Substitutions in a minibinder against ubiquitin-conjugating enzyme E2 G2

The target is ubiquitin-conjugating enzyme E2 G2: MAEYKQLTLNPPEGIVAGPMNEENFFEWEALIMGPEDTCFEFGVFPAILSFPLDYPLSPPKMRFTCEMFHPNIYPDGRVCISILHAPGDDPMGYESSAERWSPVQSVEKILLSVVSMLAEPNDESGANVDASKMWRDDREQFYRIAKQTVQKSLGL

The starting binder is: SSRAEILETLVIRIKSTIRYLRRGKISRTLSERAKEALEKELEKYGEDPSPEERKLFERFKRLRDELNELIEAKEREEAAAARR

Predicted complex (target, then binder):
């Protein structure tokens, strides 16, 4: 409840988020705007956050509902970054310095981490194998395909 | 980045919001939140517009009105379904 009011009054730049309806605070929608000066700029990316019954002990799950081409986003849209995993839940072998989920984290922090992920892709999680390989081996083609995927997300 | 480039970005974003709502990819509520956020950003750049900037403001306002009409239509559909 408090996080919803804070996001409504003082939304972070490029982020719009909140519950889908006032009857179910365990399902949120978000729109993530692509960061400027990146291959995702001008993009508008819808996503869903699903909160577990034991939130904030366990993190929410986040999934983009549009096509994304990014090393840390599965082809089905699921977001795979360290803040969405508790310290004992490390399926991708994140570095020990990577920030993990804890009950003091917030939805705002998750969303800002997602924006940071879009601005600075990395190949640590290989959630999208093709995107990860291309990020490592052919950065120019990565940018071309990411930009094409952004245009598809705009309904072009 | 110039004010005109920022205004063009706002036009692109509100167009995308309209398309998503029409396709049922986002809720009416999320589209209202997006509209309000984009209007708030537009207000930051309203002082002494050039002729180019004025055209972009007018384009944004037409799209904002289109989005409002679409939101109202969705709201009426939801109200009618709830009565059944």
């Amino acid at each position: 409840m408090a996080e919803y009011k804070q996001l409504t009054l003082n939304p972070p730049e490029g982020i719009v988020a909140g519950p889908m309806n006032e009857e179910n605070f365990f399902e949120w929608e978000a729109l993530i705007m692509g960061p400027e000066d990146t291959c995702f700029e001008f993009g508008v990316f819808p996503a869903i956050l699903s909160f577990p019954l034991d939130y904030p002990l366990s993190p929410p799950k986040m999934r983009f509902t549009c096509e994304m081409f990014h090393p840390n986003i599965y082809p089905d849209g699921r977001v795979c970054i360290s803040i969405l995993h508790a310290p004992g839940d490390d399926p991708m072998g994140y570095e020990s310095s990577a920030e993990r989920w804890s009950p003091v984290q917030s939805v705002e922090k998750i969303l800002l981490s997602v924006v940071s992920m879009l601005a600075e892709p990395n190949d640590e999680s290989g959630a999208n194998v093709d995107a990860s390989k291309m990020w490592r081996d052919d950065r120019e083609q990565f940018y071309r395909i990411a930009k094409q995927t952004v245009q598809k997300s705009l309904g072009l | 980045s110039s004010r005109a480039e920022i205004l063009e970005t706002l036009v692109i974003r509100i167009k995308s919001t309209i398309r998503y709502l029409r396709r049922g990819k986002i809720s009416r509520t999320l589209s209202e939140r997006a509209k309000e956020a984009l209007e708030k950003e537009l207000e930051k750049y309203g002082e002494d517009p050039s002729p180019e900037e004025r055209k972009l403001f007018e384009r944004f306002k037409r799209l904002r009105d289109e989005l409002n009409e679409l939101i109202e239509a969705k709201e009426r559909e939801e109200a009618a379904a709830a009565r059944r």

Every structure and binding outcome here is a computed prediction, not a measurement.

1. Taking the starting binder as our template, do T9A, R19K, K25R and L30V weaken or strengthen its grip? Prediction: They weaken it greatly. In the template, L30 rests on target V16, E29, A30 and L31, T9 meets target F42, and R19 hydrogen-bonds to the backbone of target L154. Shorter side chains at 9 and 30 may leave gaps, but the mutant has no reliable docked structure to check.

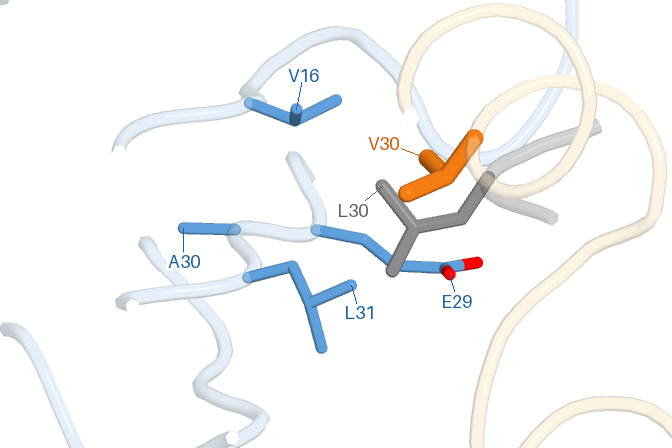
L30V beside target V16, E29, A30 and L31, with the old side chain gray, the new one orange and target residues blue. Throughout, dashed lines are the polar contacts of just the one model drawn; the discussion ignores those that don't recur across predictions.

2. Is the R19W, T29M mutant worse at binding than the template? Prediction: No, it is about equivalent. W19 gives up arginine's hydrogen bond and lies against target L154 and G155, while M29 reaches target N21. The added packing may simply offset the lost bond, and we keep the template.

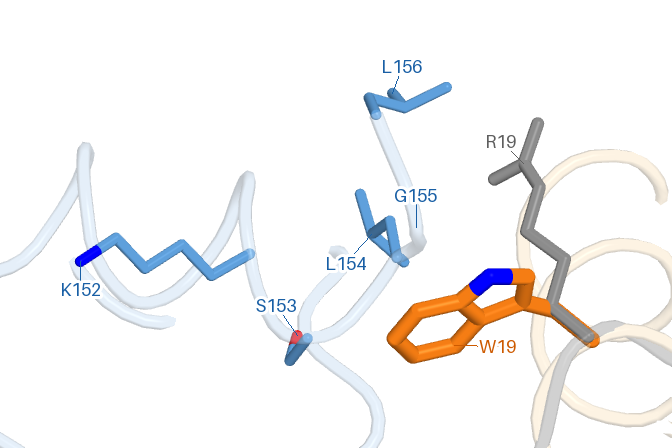
R19W beside target residues K152 through L156.

3. Would the I26Y, S27T mutant be preferred over the template? Prediction: No, the template binds far better. In the loop between the binder's first two helices, I26 touches target L31, and S27 hydrogen-bonds to target E29 through both backbone and side chain. The mutant cannot be placed with confidence; perhaps an aromatic ring or an extra methyl group crowds this turn.

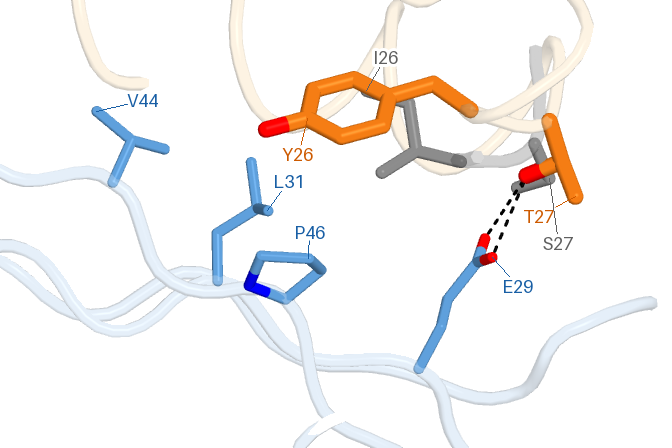
I26Y and S27T near target E29, L31, V44 and P46.

4. Does pairing R19W with R23W loosen or tighten the grip? Prediction: It loosens it severely. Both arginines, on the first helix, donate hydrogen bonds to the target backbone, at L154 and G155. Since mutant 2 tolerates W19, suspicion falls on W23, or on having two bulky rings one helical turn apart.

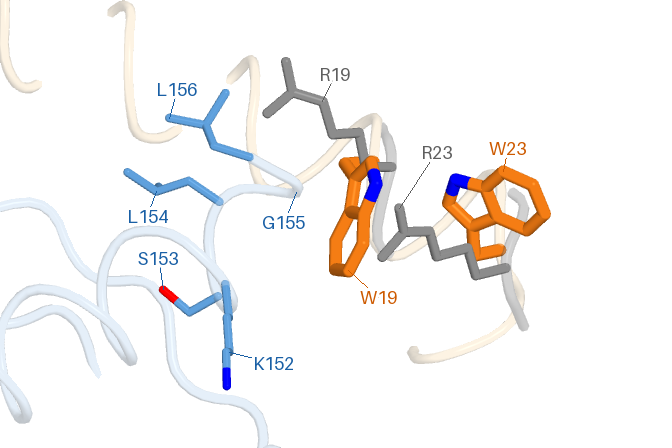
R19W and R23W beside target residues K152 through L156.

5. Does the R13Q, K44R mutant bind worse than the template? Prediction: No, it binds better. R13 lies on target M33 and V44; Q13 keeps the V44 contact and hydrogen-bonds to the backbone of target F42. A neutral amide plausibly suits this greasy patch better than a charge does. Binder S16 also gains contacts with target S153 and L154. Position 44 has no lasting contact before or after, though its share is not isolated. Both substitutions enter the template.

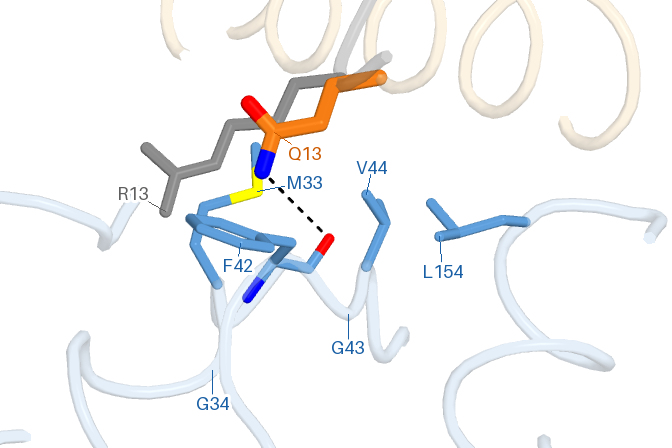
R13Q among target M33, F42, G43 and V44.

6. Should we prefer the T17V, R33L mutant to this new template? Prediction: Yes, it binds better. On the second helix, L33 loses arginine's contacts with target Y4 and T8, including a hydrogen bond, but stays on target V16. On the first, V17 just grazes target L31. Less polar side chains may suit these hydrophobic strand residues, although the contacts alone do not explain the gain. We carry both forward.

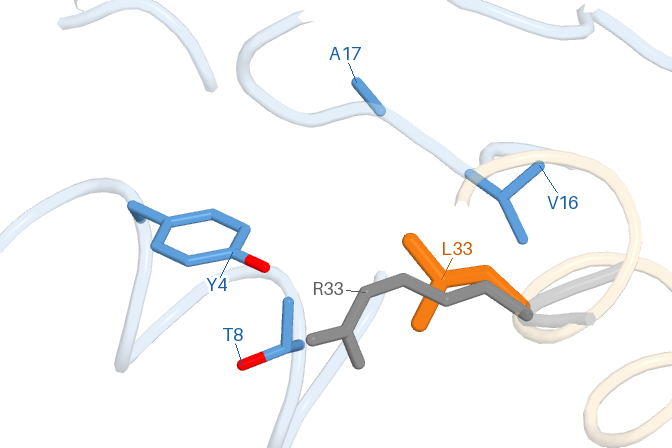
R33L near target Y4, T8, V16 and A17.

7. Do S1E, K25S, L33A and A34I weaken or strengthen the binder's hold? Prediction: They weaken it greatly, leaving no dependable binding geometry. The template's K25 reaches target P46 and T65, and its L33 covers target V16, so both substitutions shorten a contacting side chain. Binder A34 already brushes target V16 and L31, where isoleucine may not fit.

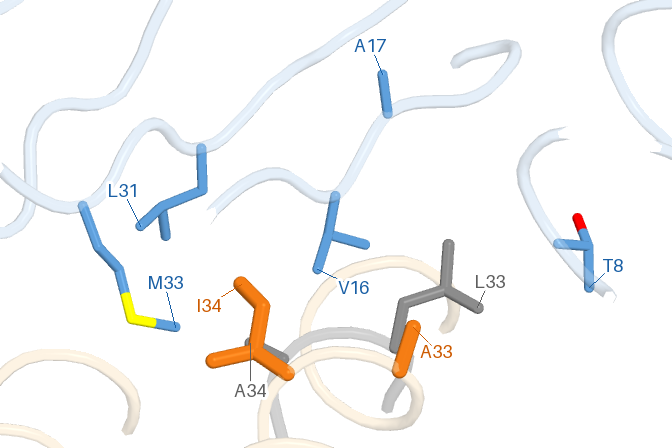
A34I and L33A near target V16, L31 and M33.

8. Is the Q13D, S16K mutant a poorer binder than the template? Prediction: Yes, far poorer. Binder Q13 and S16 both touch target V44 and hydrogen-bond to the target backbone. Aspartate cannot donate a bond as glutamine does, and lysine is much longer than serine. Burying either charge could be costly, though no trustworthy complex emerges to show it.

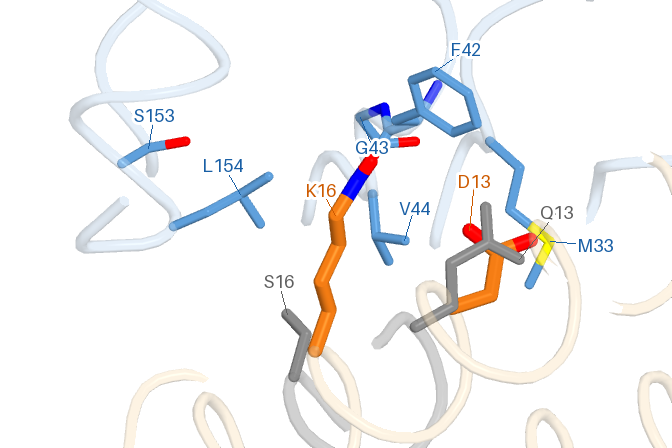
S16K and Q13D near target F42, V44, S153 and L154.

9. Would a mutant with T9L, Y20F, K25Q and I26Y be favored over the template? Prediction: No, the template binds much better. Binder Y20 lies across target L31, V44 and P46 and hydrogen-bonds to the backbone of target V44 and S153. Phenylalanine keeps the ring but lacks the hydroxyl. That loss is one suspect; I26Y, shared with mutant 3, is another.

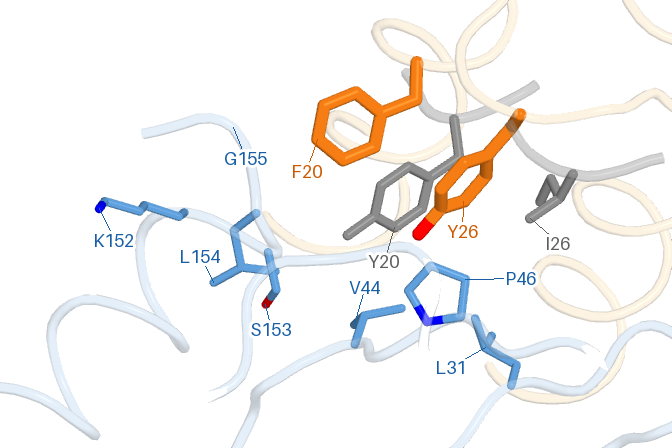
Y20F and I26Y near target L31, V44, P46 and S153.

10. Do V17A and I26L slacken or tighten the grip? Prediction: They slacken it sharply. A17 no longer reaches the target, and L26 only skims target E29 and L31. Binder L30 also loses target L31, and binder L33 loses target V16. These modest-looking changes seem to unseat the neighboring helix, suggesting that shape matters here as well as hydrophobicity.

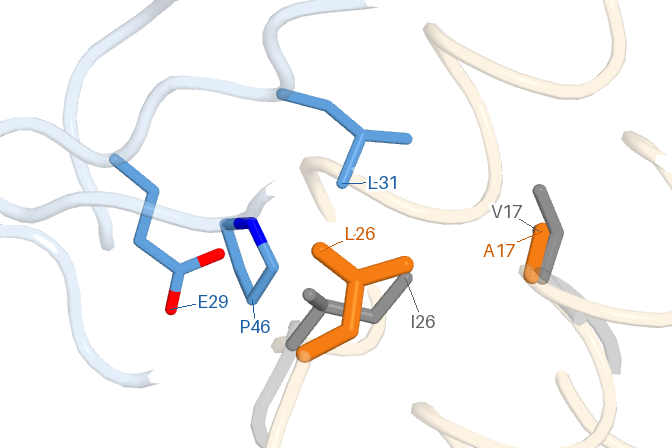
I26L and V17A near target E29, L31 and P46.

11. Is the T9V, L33R mutant worse at binding than the template? Prediction: No, it is roughly equal. V9, similar in shape to threonine, still meets target F42. R33 regains its hydrogen bond to target Y4 and lies along target V16 and G18. This hints that T17V matters more than R33L in mutant 6, though T9V clouds the comparison. The template stands.

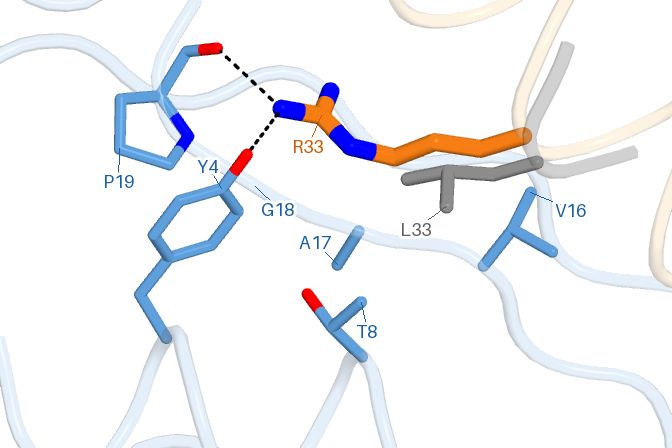
L33R near target Y4, V16 and G18.

12. Would we choose the Y20W, K25N, L33M, E41F mutant over the template? Prediction: No, the template binds far better. E41F removes a binder charge close to the like charge of target E13, yet the mutant finds no convincing placement. Tryptophan may not fit tyrosine's site on target V44 and P46, and N25 may fall short of target T65.

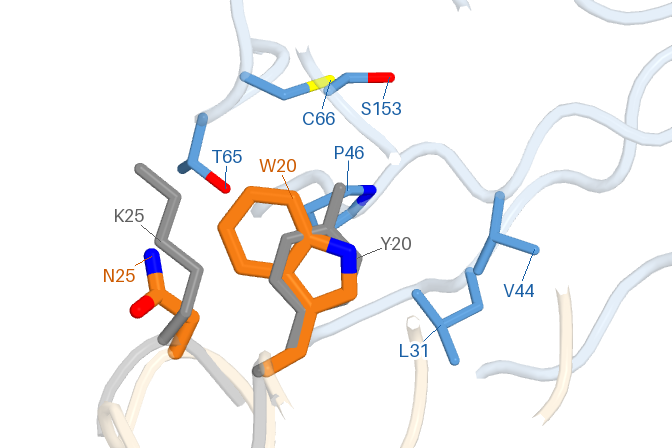
Y20W and K25N near target V44, P46 and T65.

13. Does Y20A with L33M weaken or strengthen binding? Prediction: It weakens it drastically. Alanine removes both the ring that covers target V44 and P46 and the hydroxyl that bonds to the target backbone. Methionine, facing target V16, is the milder change, so Y20A is the likelier cause, although L33M is never tested alone.

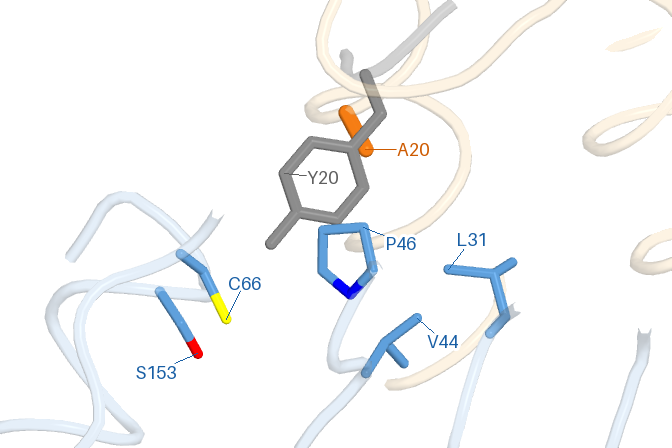
Y20A near target L31, V44, P46 and S153.

14. Does a mutant carrying I12T, L30I, A37N and E41R bind worse than the template? Prediction: No, it binds better. R41 turns a likely repulsion from target E13 into a salt bridge. Where alanine hardly reaches target V16, N37 rests on it and hydrogen-bonds to the backbone of target P12, G14 and I15. I30 trades target A30 for A17, and position 12 shifts from target L154 to F42. The new polar contacts are an appealing explanation, but the four substitutions share the credit, and all join the template.

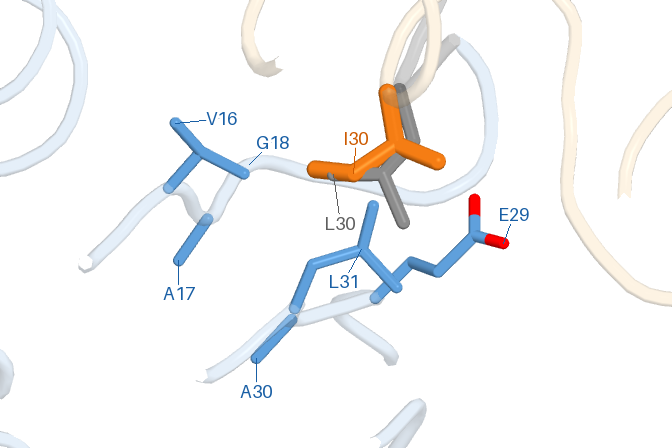
L30I against target V16, A17, E29 and L31.

15. Would the Q13K, V17W, Y20L, S27H mutant be preferred for engaging the target? Prediction: No, the template binds much better. The mutant loses the hydroxyls that link Y20 to target V44 and S27 to target E29, returns a charge to position 13, and adds a large ring at 17. With no credible docked structure, we cannot apportion the damage.

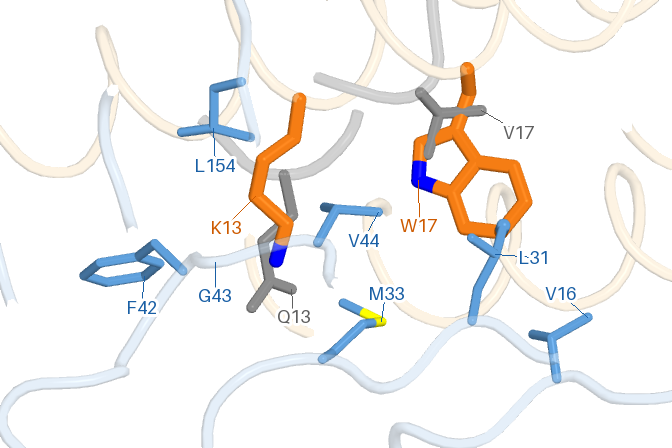
Q13K and V17W near target L31, M33, F42 and V44.

16. Do S1A, S16E, Y20M and R41Y loosen or tighten the hold? Prediction: They loosen it greatly. M20 still covers target V44 and P46 but makes no hydrogen bond. Y41 replaces the salt bridge to target E13 with a backbone bond, A1 loses its bond to target D37, and E16 brings a charge against target V44 and L154. Packing apparently cannot make up for poorer polar pairing.

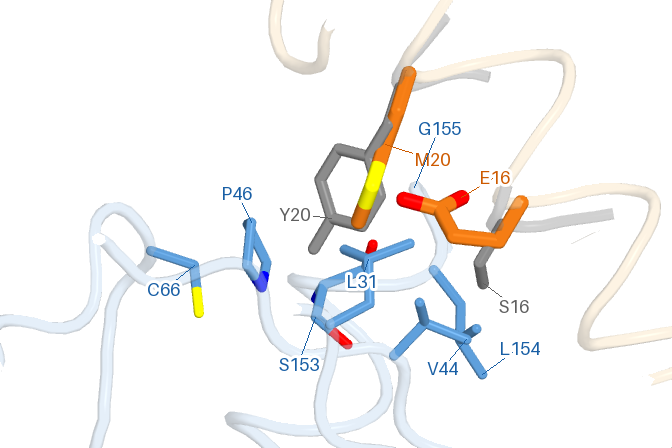
Y20M and S16E near target V44, P46 and L154.

17. Is the E5H, R19V mutant a poorer binder than the template? Prediction: No, it is a better one. Early in the first helix, E5 has no stable partner, whereas H5 hydrogen-bonds to target E41 and leans on target F42. Binder T9 and Q13 gain contacts with the same target loop. V19 lets go of target L154, so arginine's bond there appears dispensable. H5 is the likelier contributor, and we keep both.

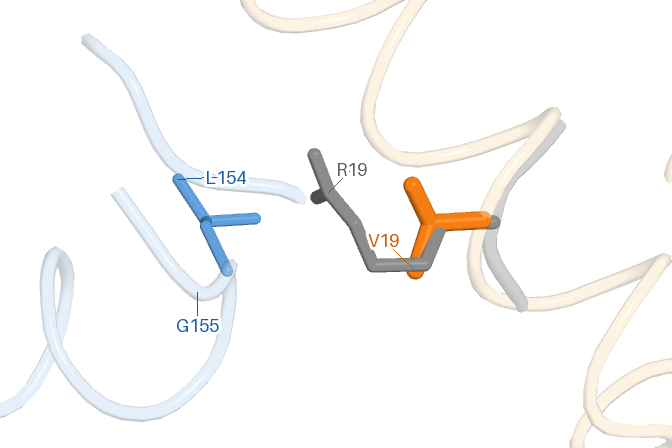
R19V near target L154 and G155.

18. Should the H5W, S16G mutant be favored over the template? Prediction: No, neither binds appreciably better. W5, another ring with an NH donor, reproduces histidine's contacts with target E41 and F42. G16 scarcely touches target V44, and binder Y20 loses its bond to that residue's backbone. New contacts, including a bond from binder R23 to target S153, may compensate. The template is unchanged.

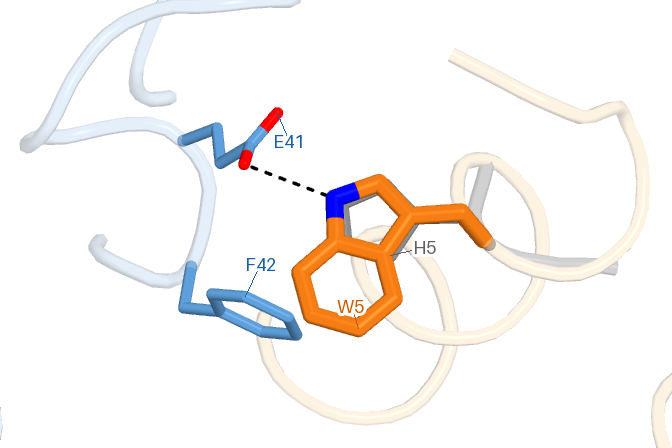
H5W beside target E41 and F42.

19. Do E8N, I30F, L38P and Y45R weaken or strengthen the grip? Prediction: They weaken it severely, and the mutant has no reliable bound position. Proline replaces a leucine that rests on target M33 and probably disrupts the second helix. Phenylalanine may also be too large for the site of binder I30 on the target strands. Binder E8 and Y45 make only glancing contacts to begin with.

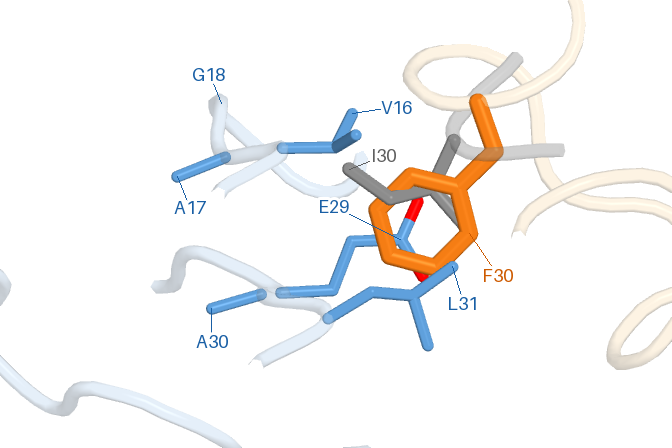
I30F against target V16, A17, E29 and L31.

The best design is mutant 17, predicted to bind far better than the starting binder through a confidently modelled interface. It carries E5H, I12T, R13Q, T17V, R19V, L30I, R33L, A37N, E41R and K44R.

Its sequence is: SSRAHILETLVTQIKSVIVYLRRGKISRTISELAKENLEKRLERYGEDPSPEERKLFERFKRLRDELNELIEAKEREEAAAARR

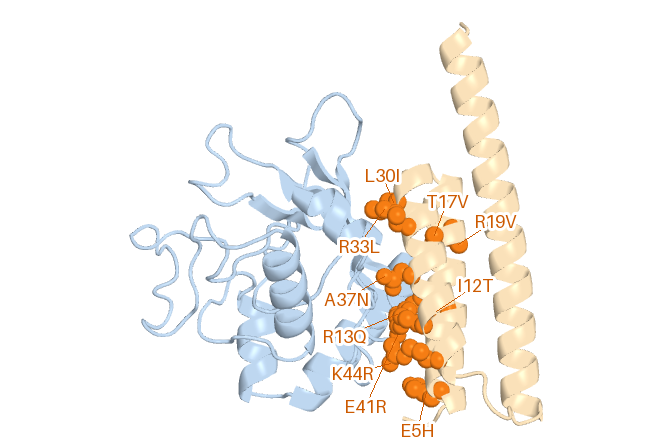
The whole final complex, with the target pale blue, the binder pale orange and side chains that differ from the start as orange spheres.

So what does this target want from a binder? Because the substitutions come in groups, each preference is an inference. At the center, the predictions favor hydrophobic cover for target V16, L31, M33, V44 and P46, supplied by binder V17, Y20, I26, I30 and L38. Every mutant that replaces Y20 or I26 is predicted to bind far worse. Position 30 accepts leucine or isoleucine, and position 33 leucine or arginine.

Around that center, the predictions favor matched polar groups: a hydrogen-bonding ring at 5 for target E41 and F42, neutral amides at 13 and 37 for the backbone of target loops, and serine at 27 for target E29. Arginines at 41 and 44 both form salt bridges with target E13 in the final model. Position 19 is comparatively permissive.

The predictions argue against charges at 13 and 16, an acid facing target E13, large aromatic rings at 17, 23, 26 or 30, and proline within the second helix.